Client: A phenylalanine, just after a tryptophan, sits amid the helices of the site I want to bind on a DUF1232 domain-containing protein from Gammaproteobacteria.

The target is: MNEQEAKEKLESSSRKVTDKDIQHVLDKEQIIEEKVQKSGTLRKYFNVVKSMYGLVKAYWKGEYREIPWFTIAAIVTALLYVFNPLDVLPDVIPFLGLTDDALILAVCLKLVQQDLDDYEAWRAENDSPGSEHPDTNIE

My starting minibinder, of 64 residues, is: SRRMRRYLEMAERFQEVAAETIRYLEARVPPSDRRRRRLIDELYDAKRRGDFIAFLRTLIKLLA

Co-folded model of the target and the binder:
Amino acid sequence: MNEQEAKEKLESSSRKVTDKDIQHVLDKEQIIEEKVQKSGTLRKYFNVVKSMYGLVKAYWKGEYREIPWFTIAAIVTALLYVFNPLDVLPDVIPFLGLTDDALILAVCLKLVQQDLDDYEAWRAENDSPGSEHPDTNIE
Amino acid sequence: SRRMRRYLEMAERFQEVAAETIRYLEARVPPSDRRRRRLIDELYDAKRRGDFIAFLRTLIKLLA
């Protein structure tokens, strides 16, 4: 498979995620982060989820666009799961000795980790204390 | 380009991750669980198509 074929497949796949899905995930940020922080099985992903939200917000606002749309689509899909289906299954015997939510986040993270690391490096360079941007917060 | 090479890396990474995930699930879903076995077939089809979003959504259904 060549680079053009890979691009076509990933972009075709990612068109299944809509702007409405992104808005929904962003509207529920505090609820999802609190759920992850308080979950015994998801708590280890709390910082990753915060990074994921940081990336999605920066992308949505146009502040950081140097990633494929596919990465946004994958993250939004995983976070929508954390918000919704976990409440439906608390009484079901945990499948496979892992909680289902941890597997979803783990699978997503295995794919998008490099893009997330790149975002965090960009954020550190642009959010450093001591005036890397000219703005009203210099005082 | 670097961006085009990134697409190839992601597509190849998806194939690896999907294969590992399917193998993990096949080893653990009992044959009598027909619903989850059908969903594993759907995971395989999504992997063949290179369709990660469909793969992830099907995985969510399987684990629900």

Consultant: That is the target's F70, which meets binder M10 and F52. Every structure and binding effect we discuss comes from computation, with nothing measured.

Client: Should I prioritize R13→Q with F14→Y when choosing binders to make?

Consultant: No, predicted binding falls. In binder helix 1, Q13 keeps arginine's hydrogen bond to the backbone of target K110 but stops packing against L111, which either ring at position 14 only grazes. The lost packing may matter, though the edits can't be separated.

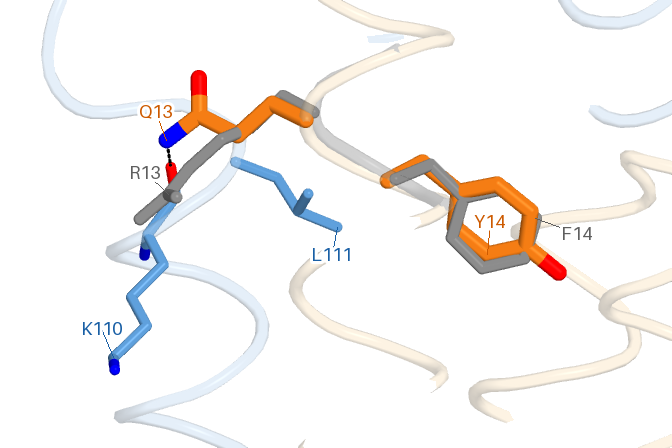
R13→Q and F14→Y beside target K110 and L111, with old side chains gray, new ones orange and target residues blue. Throughout, dashed lines are the polar contacts of just the one model drawn; the text goes by what most predictions agree on, which may be fewer bonds.

Client: Does A11→S with G50→R improve binding?

Consultant: No, it's modelled as roughly neutral. The polar serine loosens helix 1's contact with target M1 and A6, while the loop arginine reaches target M1 and K9. A loss and a gain may cancel. The starting design remains the incumbent, our best so far.

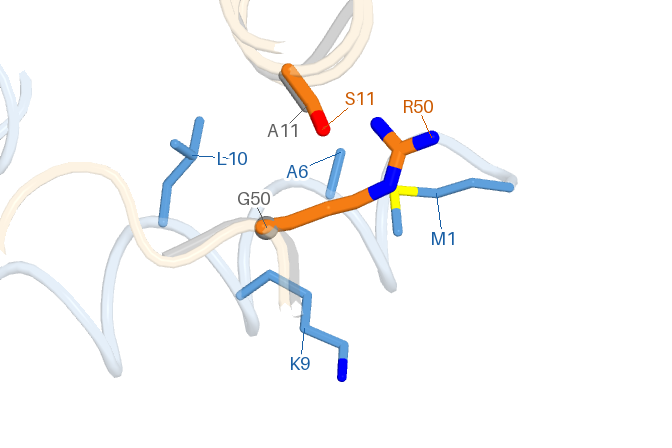
A11→S and G50→R with target M1, A6, K9 and L10.

Client: Is L8→K with E9→R deleterious?

Consultant: No, it's predicted to be advantageous, and this variant becomes the incumbent. In helix 1, L8 lies against target M1, E3 and A6; lysine keeps only E3, whose negative charge plausibly suits it. Binder position 9 has no lasting contact either way, though its charge reversal could contribute.

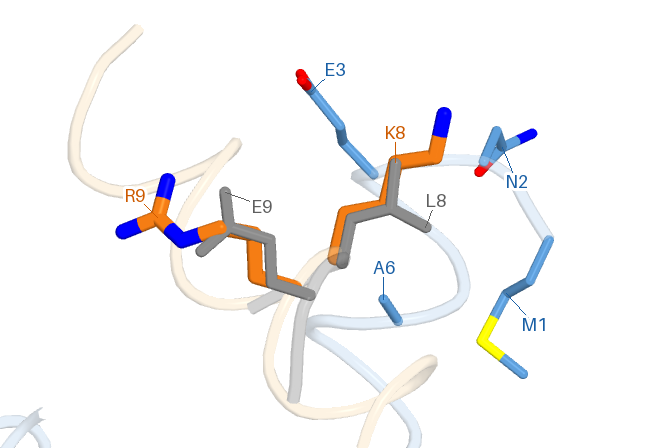
L8→K and E9→R near target M1, N2, E3 and A6.

Client: G50→E with L63→Y: keep or toss?

Consultant: Toss; computed binding worsens sharply, with no reliable placement on the target. The incumbent's loop G50 skims target K9 and S13, and its helix 3 L63 nestles against target D100, L103 and I104. Tyrosine may be too bulky there, but the glutamate could also be responsible.

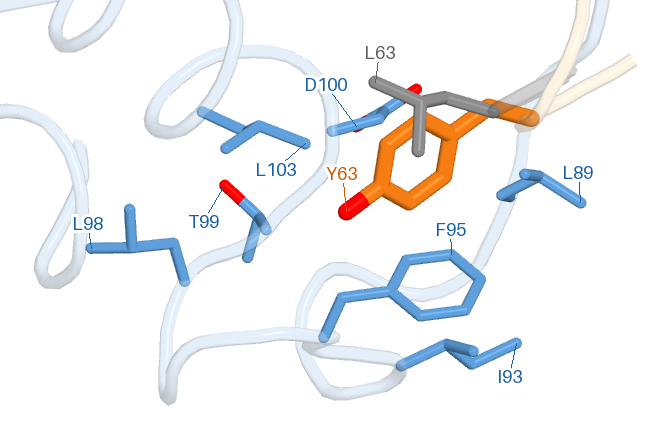
L63→Y among target residues including F95, D100 and L103.

Client: Should I prioritize F52→G?

Consultant: Yes, predicted binding rises, giving a new incumbent. At the start of helix 3, F52 contacts target L10, S13, F70 and A74, with a backbone hydrogen bond to S13. Glycine trades these for a backbone-to-backbone bond with target L10. Elsewhere, binder R6 and Y7 gain backbone bonds to target E3, while binder M4 loses its packing. Removing the ring seems to let the partners settle together differently.

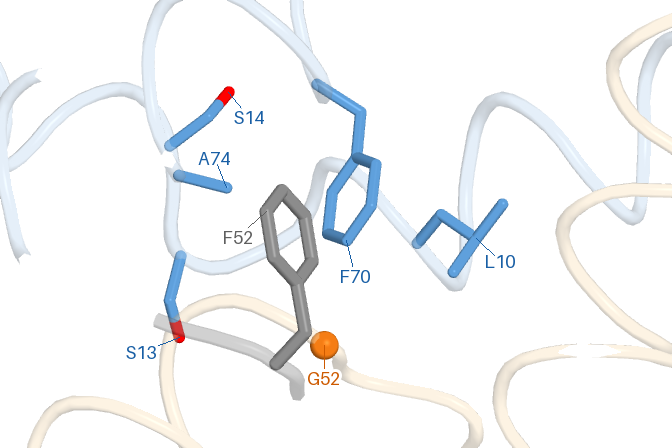
F52→G with target L10, S13, S14, F70 and A74.

Client: Does I53→F improve binding?

Consultant: No, it makes modelled binding much worse. In helix 3, I53 fits among target S13, S14, F70, A73 and A74. A ring may crowd that spot in this design, but the variant's structure is too uncertain to tell.

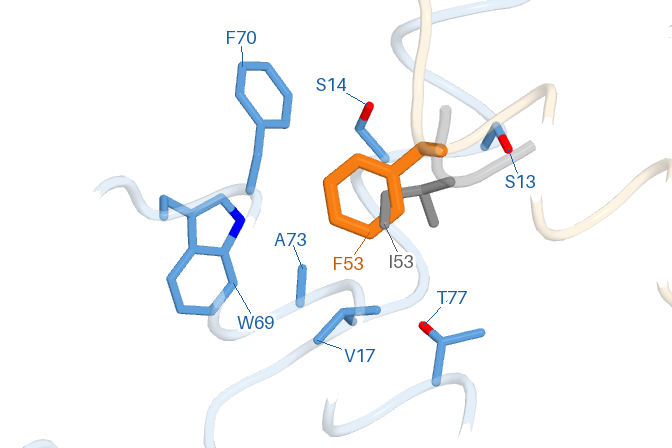
I53→F amid target residues including S13, S14, F70 and A73.

Client: Is R5→A with L25→W deleterious?

Consultant: Yes, it's predicted to be. Both sit in helix 1, where position 5 brushes target E3 either way. Unlike leucine, W25 reaches target L103, and binder I60 and K61 pick up target L89, but binder Y24 loses target L96. Added contacts need not mean a better fit, and these don't clearly explain the decline.

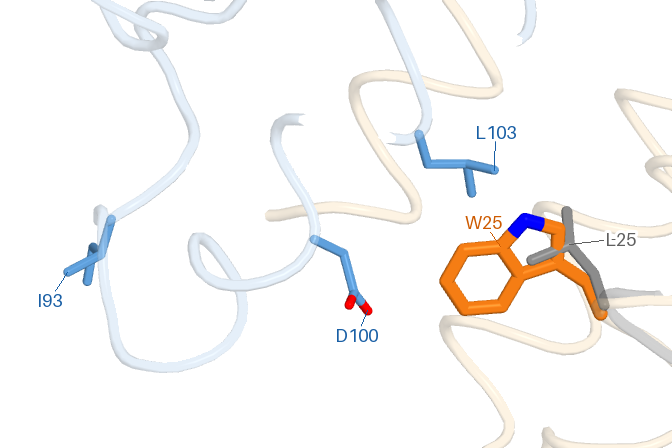
L25→W near target I93, D100 and L103.

Client: R6→I with R13→H: keep or toss?

Consultant: Toss; expected binding drops steeply, and no dependable complex emerges. From helix 1, R6 forms salt bridges with target D115 and D118, hydrogen bonds with E3 and E66, and rests on P68. Binder R13 bonds to the backbone of target K110. Isoleucine cannot form salt bridges, a likely cost, although histidine may share the blame.

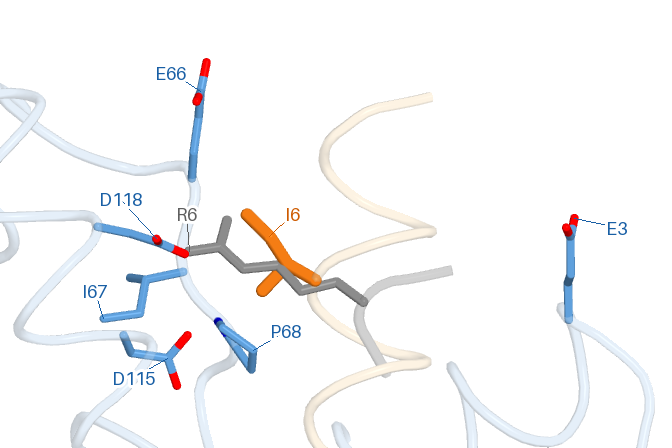
R6→I with target E3, E66, I67, P68, D115 and D118.

Client: Does R49→H deserve priority?

Consultant: Not particularly; predicted binding is about unchanged. Either side chain at this helix 2 position hardly reaches target K9. Binder R3 loses its salt bridge to target E66 without evident penalty. The incumbent stays.

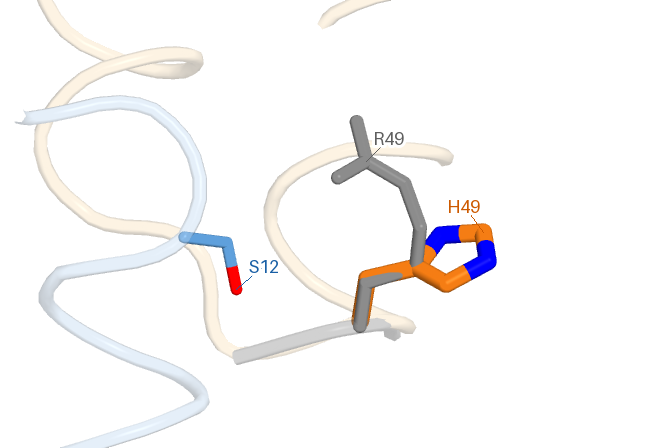
R49→H near target S12.

Client: Does R36→E improve binding?

Consultant: No, it's computed to be roughly neutral. In helix 2, arginine has no stable partner on the target, whereas glutamate leans on target F95. Binder Y24 also shifts from target L96 to L103. Neither charge forms a salt bridge across the interface, which may explain the indifference.

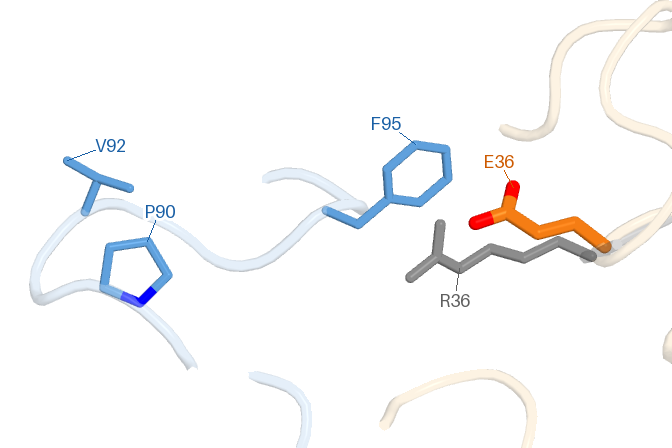
R36→E beside target P90, V92 and F95.

Client: Is L59→K deleterious?

Consultant: Yes, severely so in the prediction, which finds no convincing bound arrangement. L59 in helix 3 presses against target I104 and V107. Lysine would probably bury a charge on that greasy patch with nothing to balance it.

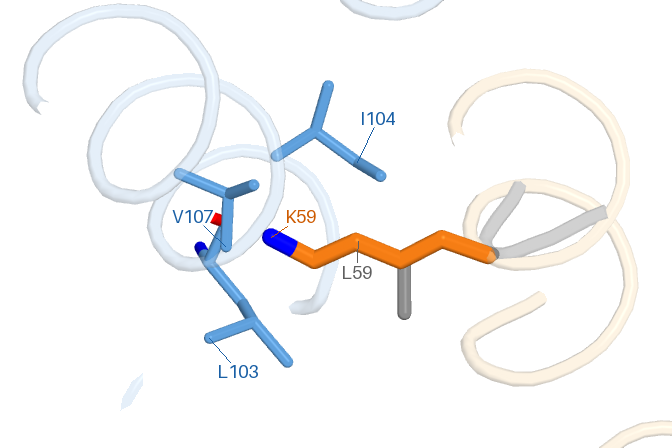
L59→K laid onto the earlier design's pose, with target L103, I104 and V107.

Client: V17→D: keep or toss?

Consultant: Toss; modelled binding is far worse, and the binder's position becomes uncertain. V17 in helix 1 sits against target K110 and L111. Despite the nearby lysine, aspartate likely pays too much for shedding water where valine offers nonpolar packing.

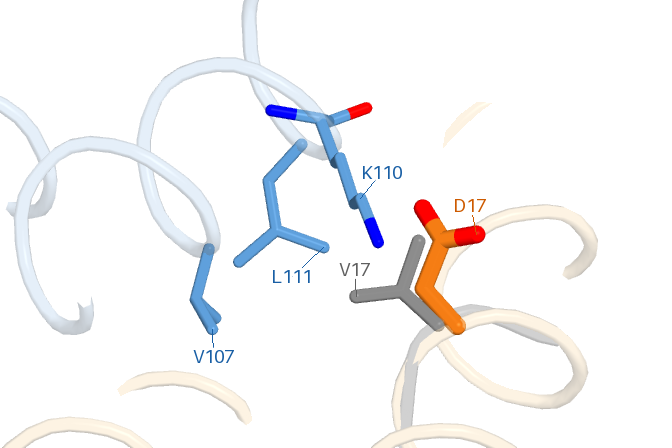
V17→D laid onto the earlier design's pose, with target V107, K110 and L111.

Client: Should I prioritize E20→Y with G52→S?

Consultant: No, predicted binding falls a long way, leaving no trustworthy structure. Tyrosine removes the charge behind helix 1's salt bridge to target K110. Serine might disturb glycine's backbone bond to target L10, though size alone is a poor explanation, since phenylalanine fits there in earlier designs. Neither edit is isolated.

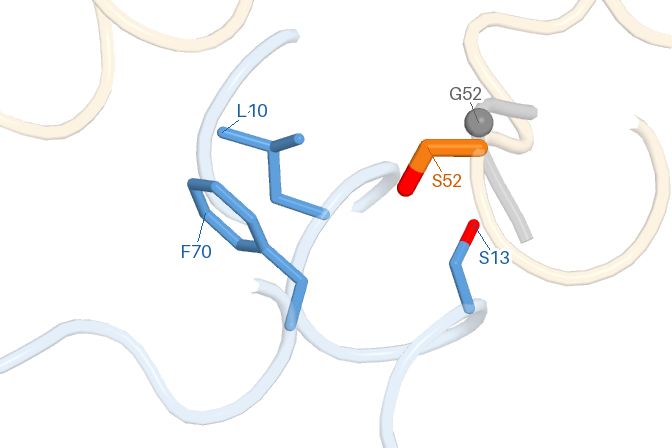
G52→S with target L10, S13 and F70.

Client: Does L63→V with A64→Q improve binding?

Consultant: Yes, in the prediction, and this variant becomes the incumbent. At the end of helix 3, valine keeps target D100 and I104 but releases L103. The binder's last residue swaps a glancing contact with target Y81 for one with D87. These small shifts don't explain the gain or show which edit supplies it.

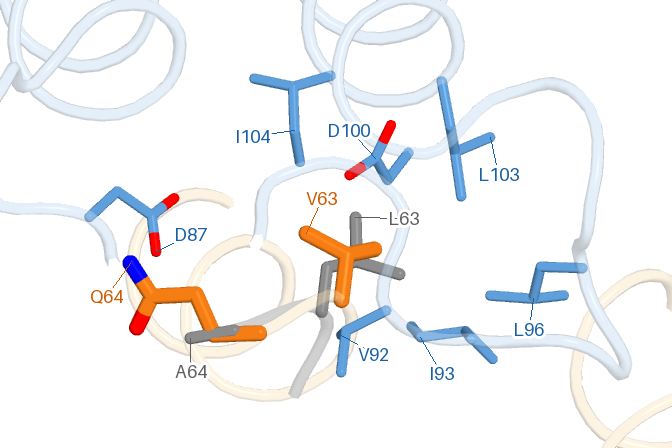
L63→V and A64→Q with target residues including D87, D100, L103 and I104.

Client: Is Y24→F deleterious?

Consultant: No, it's modelled as neutral, so the incumbent stands. This helix 1 ring keeps target L96 and adds L98, while binder V29 and V63 gain target F95 and Y81 respectively. The hydroxyl appears dispensable.

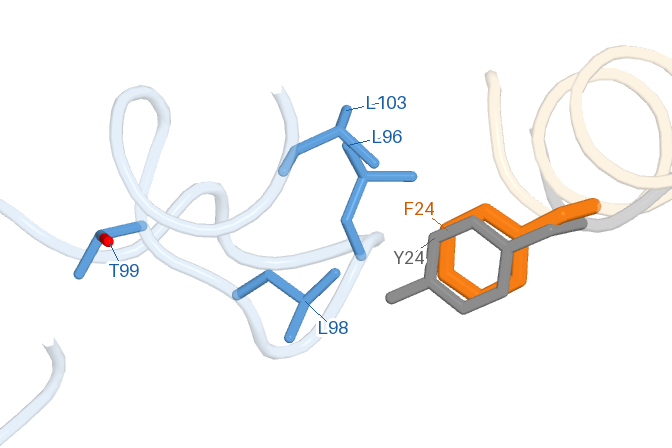
Y24→F beside target L96, L98, T99 and L103.

Client: Y24→F together with I53→F: keep or toss?

Consultant: Either; expected binding is essentially unaffected, and the incumbent stays. F24 still rests on target L96. F53 keeps target S13, S14 and A73, exchanges F70 and A74 for V17 and T77, and makes a backbone bond with L10. Binder L56 gains target T77 and loses L111, and binder R57 leaves target K16. So the ring can fit. Its earlier failure may depend on context, but binder positions 24, 63 and 64 all differ here, so no single edit earns the credit.

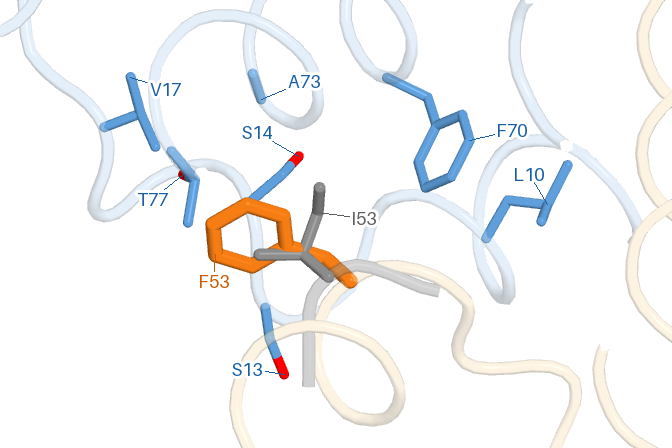
I53→F with target L10, S13, S14, V17, F70, A73 and T77.

Client: Which design is best overall?

Consultant: The one carrying L8→K, E9→R, F52→G, L63→V and A64→Q. It is predicted to bind far better than the start, with a confidently modelled interface.

Its sequence is: SRRMRRYKRMAERFQEVAAETIRYLEARVPPSDRRRRRLIDELYDAKRRGDGIAFLRTLIKLVQ

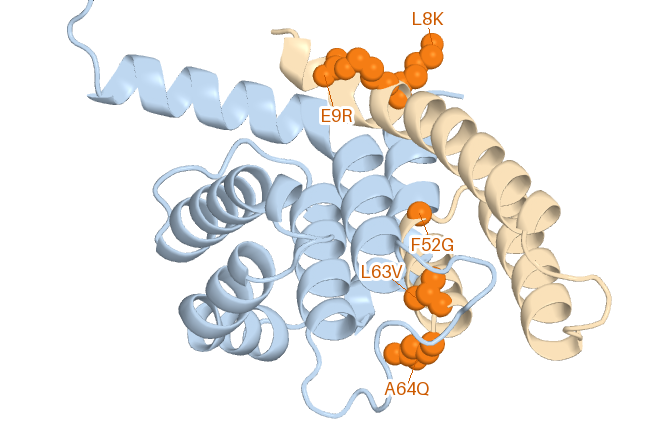
The whole final complex, with the target pale blue, the binder pale orange and side chains that differ from the start as orange spheres.

Client: What does this target want from a binder?

Consultant: The predictions favor a nonpolar core: binder V17 against target K110 and L111, binder I53 against target F70, A73 and A74, and binder L59 against target I104 and V107. Around it they favor matched charges, with binder R6 facing target D115 and D118 and binder E20 facing target K110, though the evidence for both comes from paired edits. Glycine is preferred to phenylalanine at binder position 52, while K8 with R9 and V63 with Q64 are supported as pairs. Binder positions 24, 36 and 49 tolerate the replacements tried. Avoid putting charge at 17 or 59, and treat an aromatic ring at 53 or 63 with caution.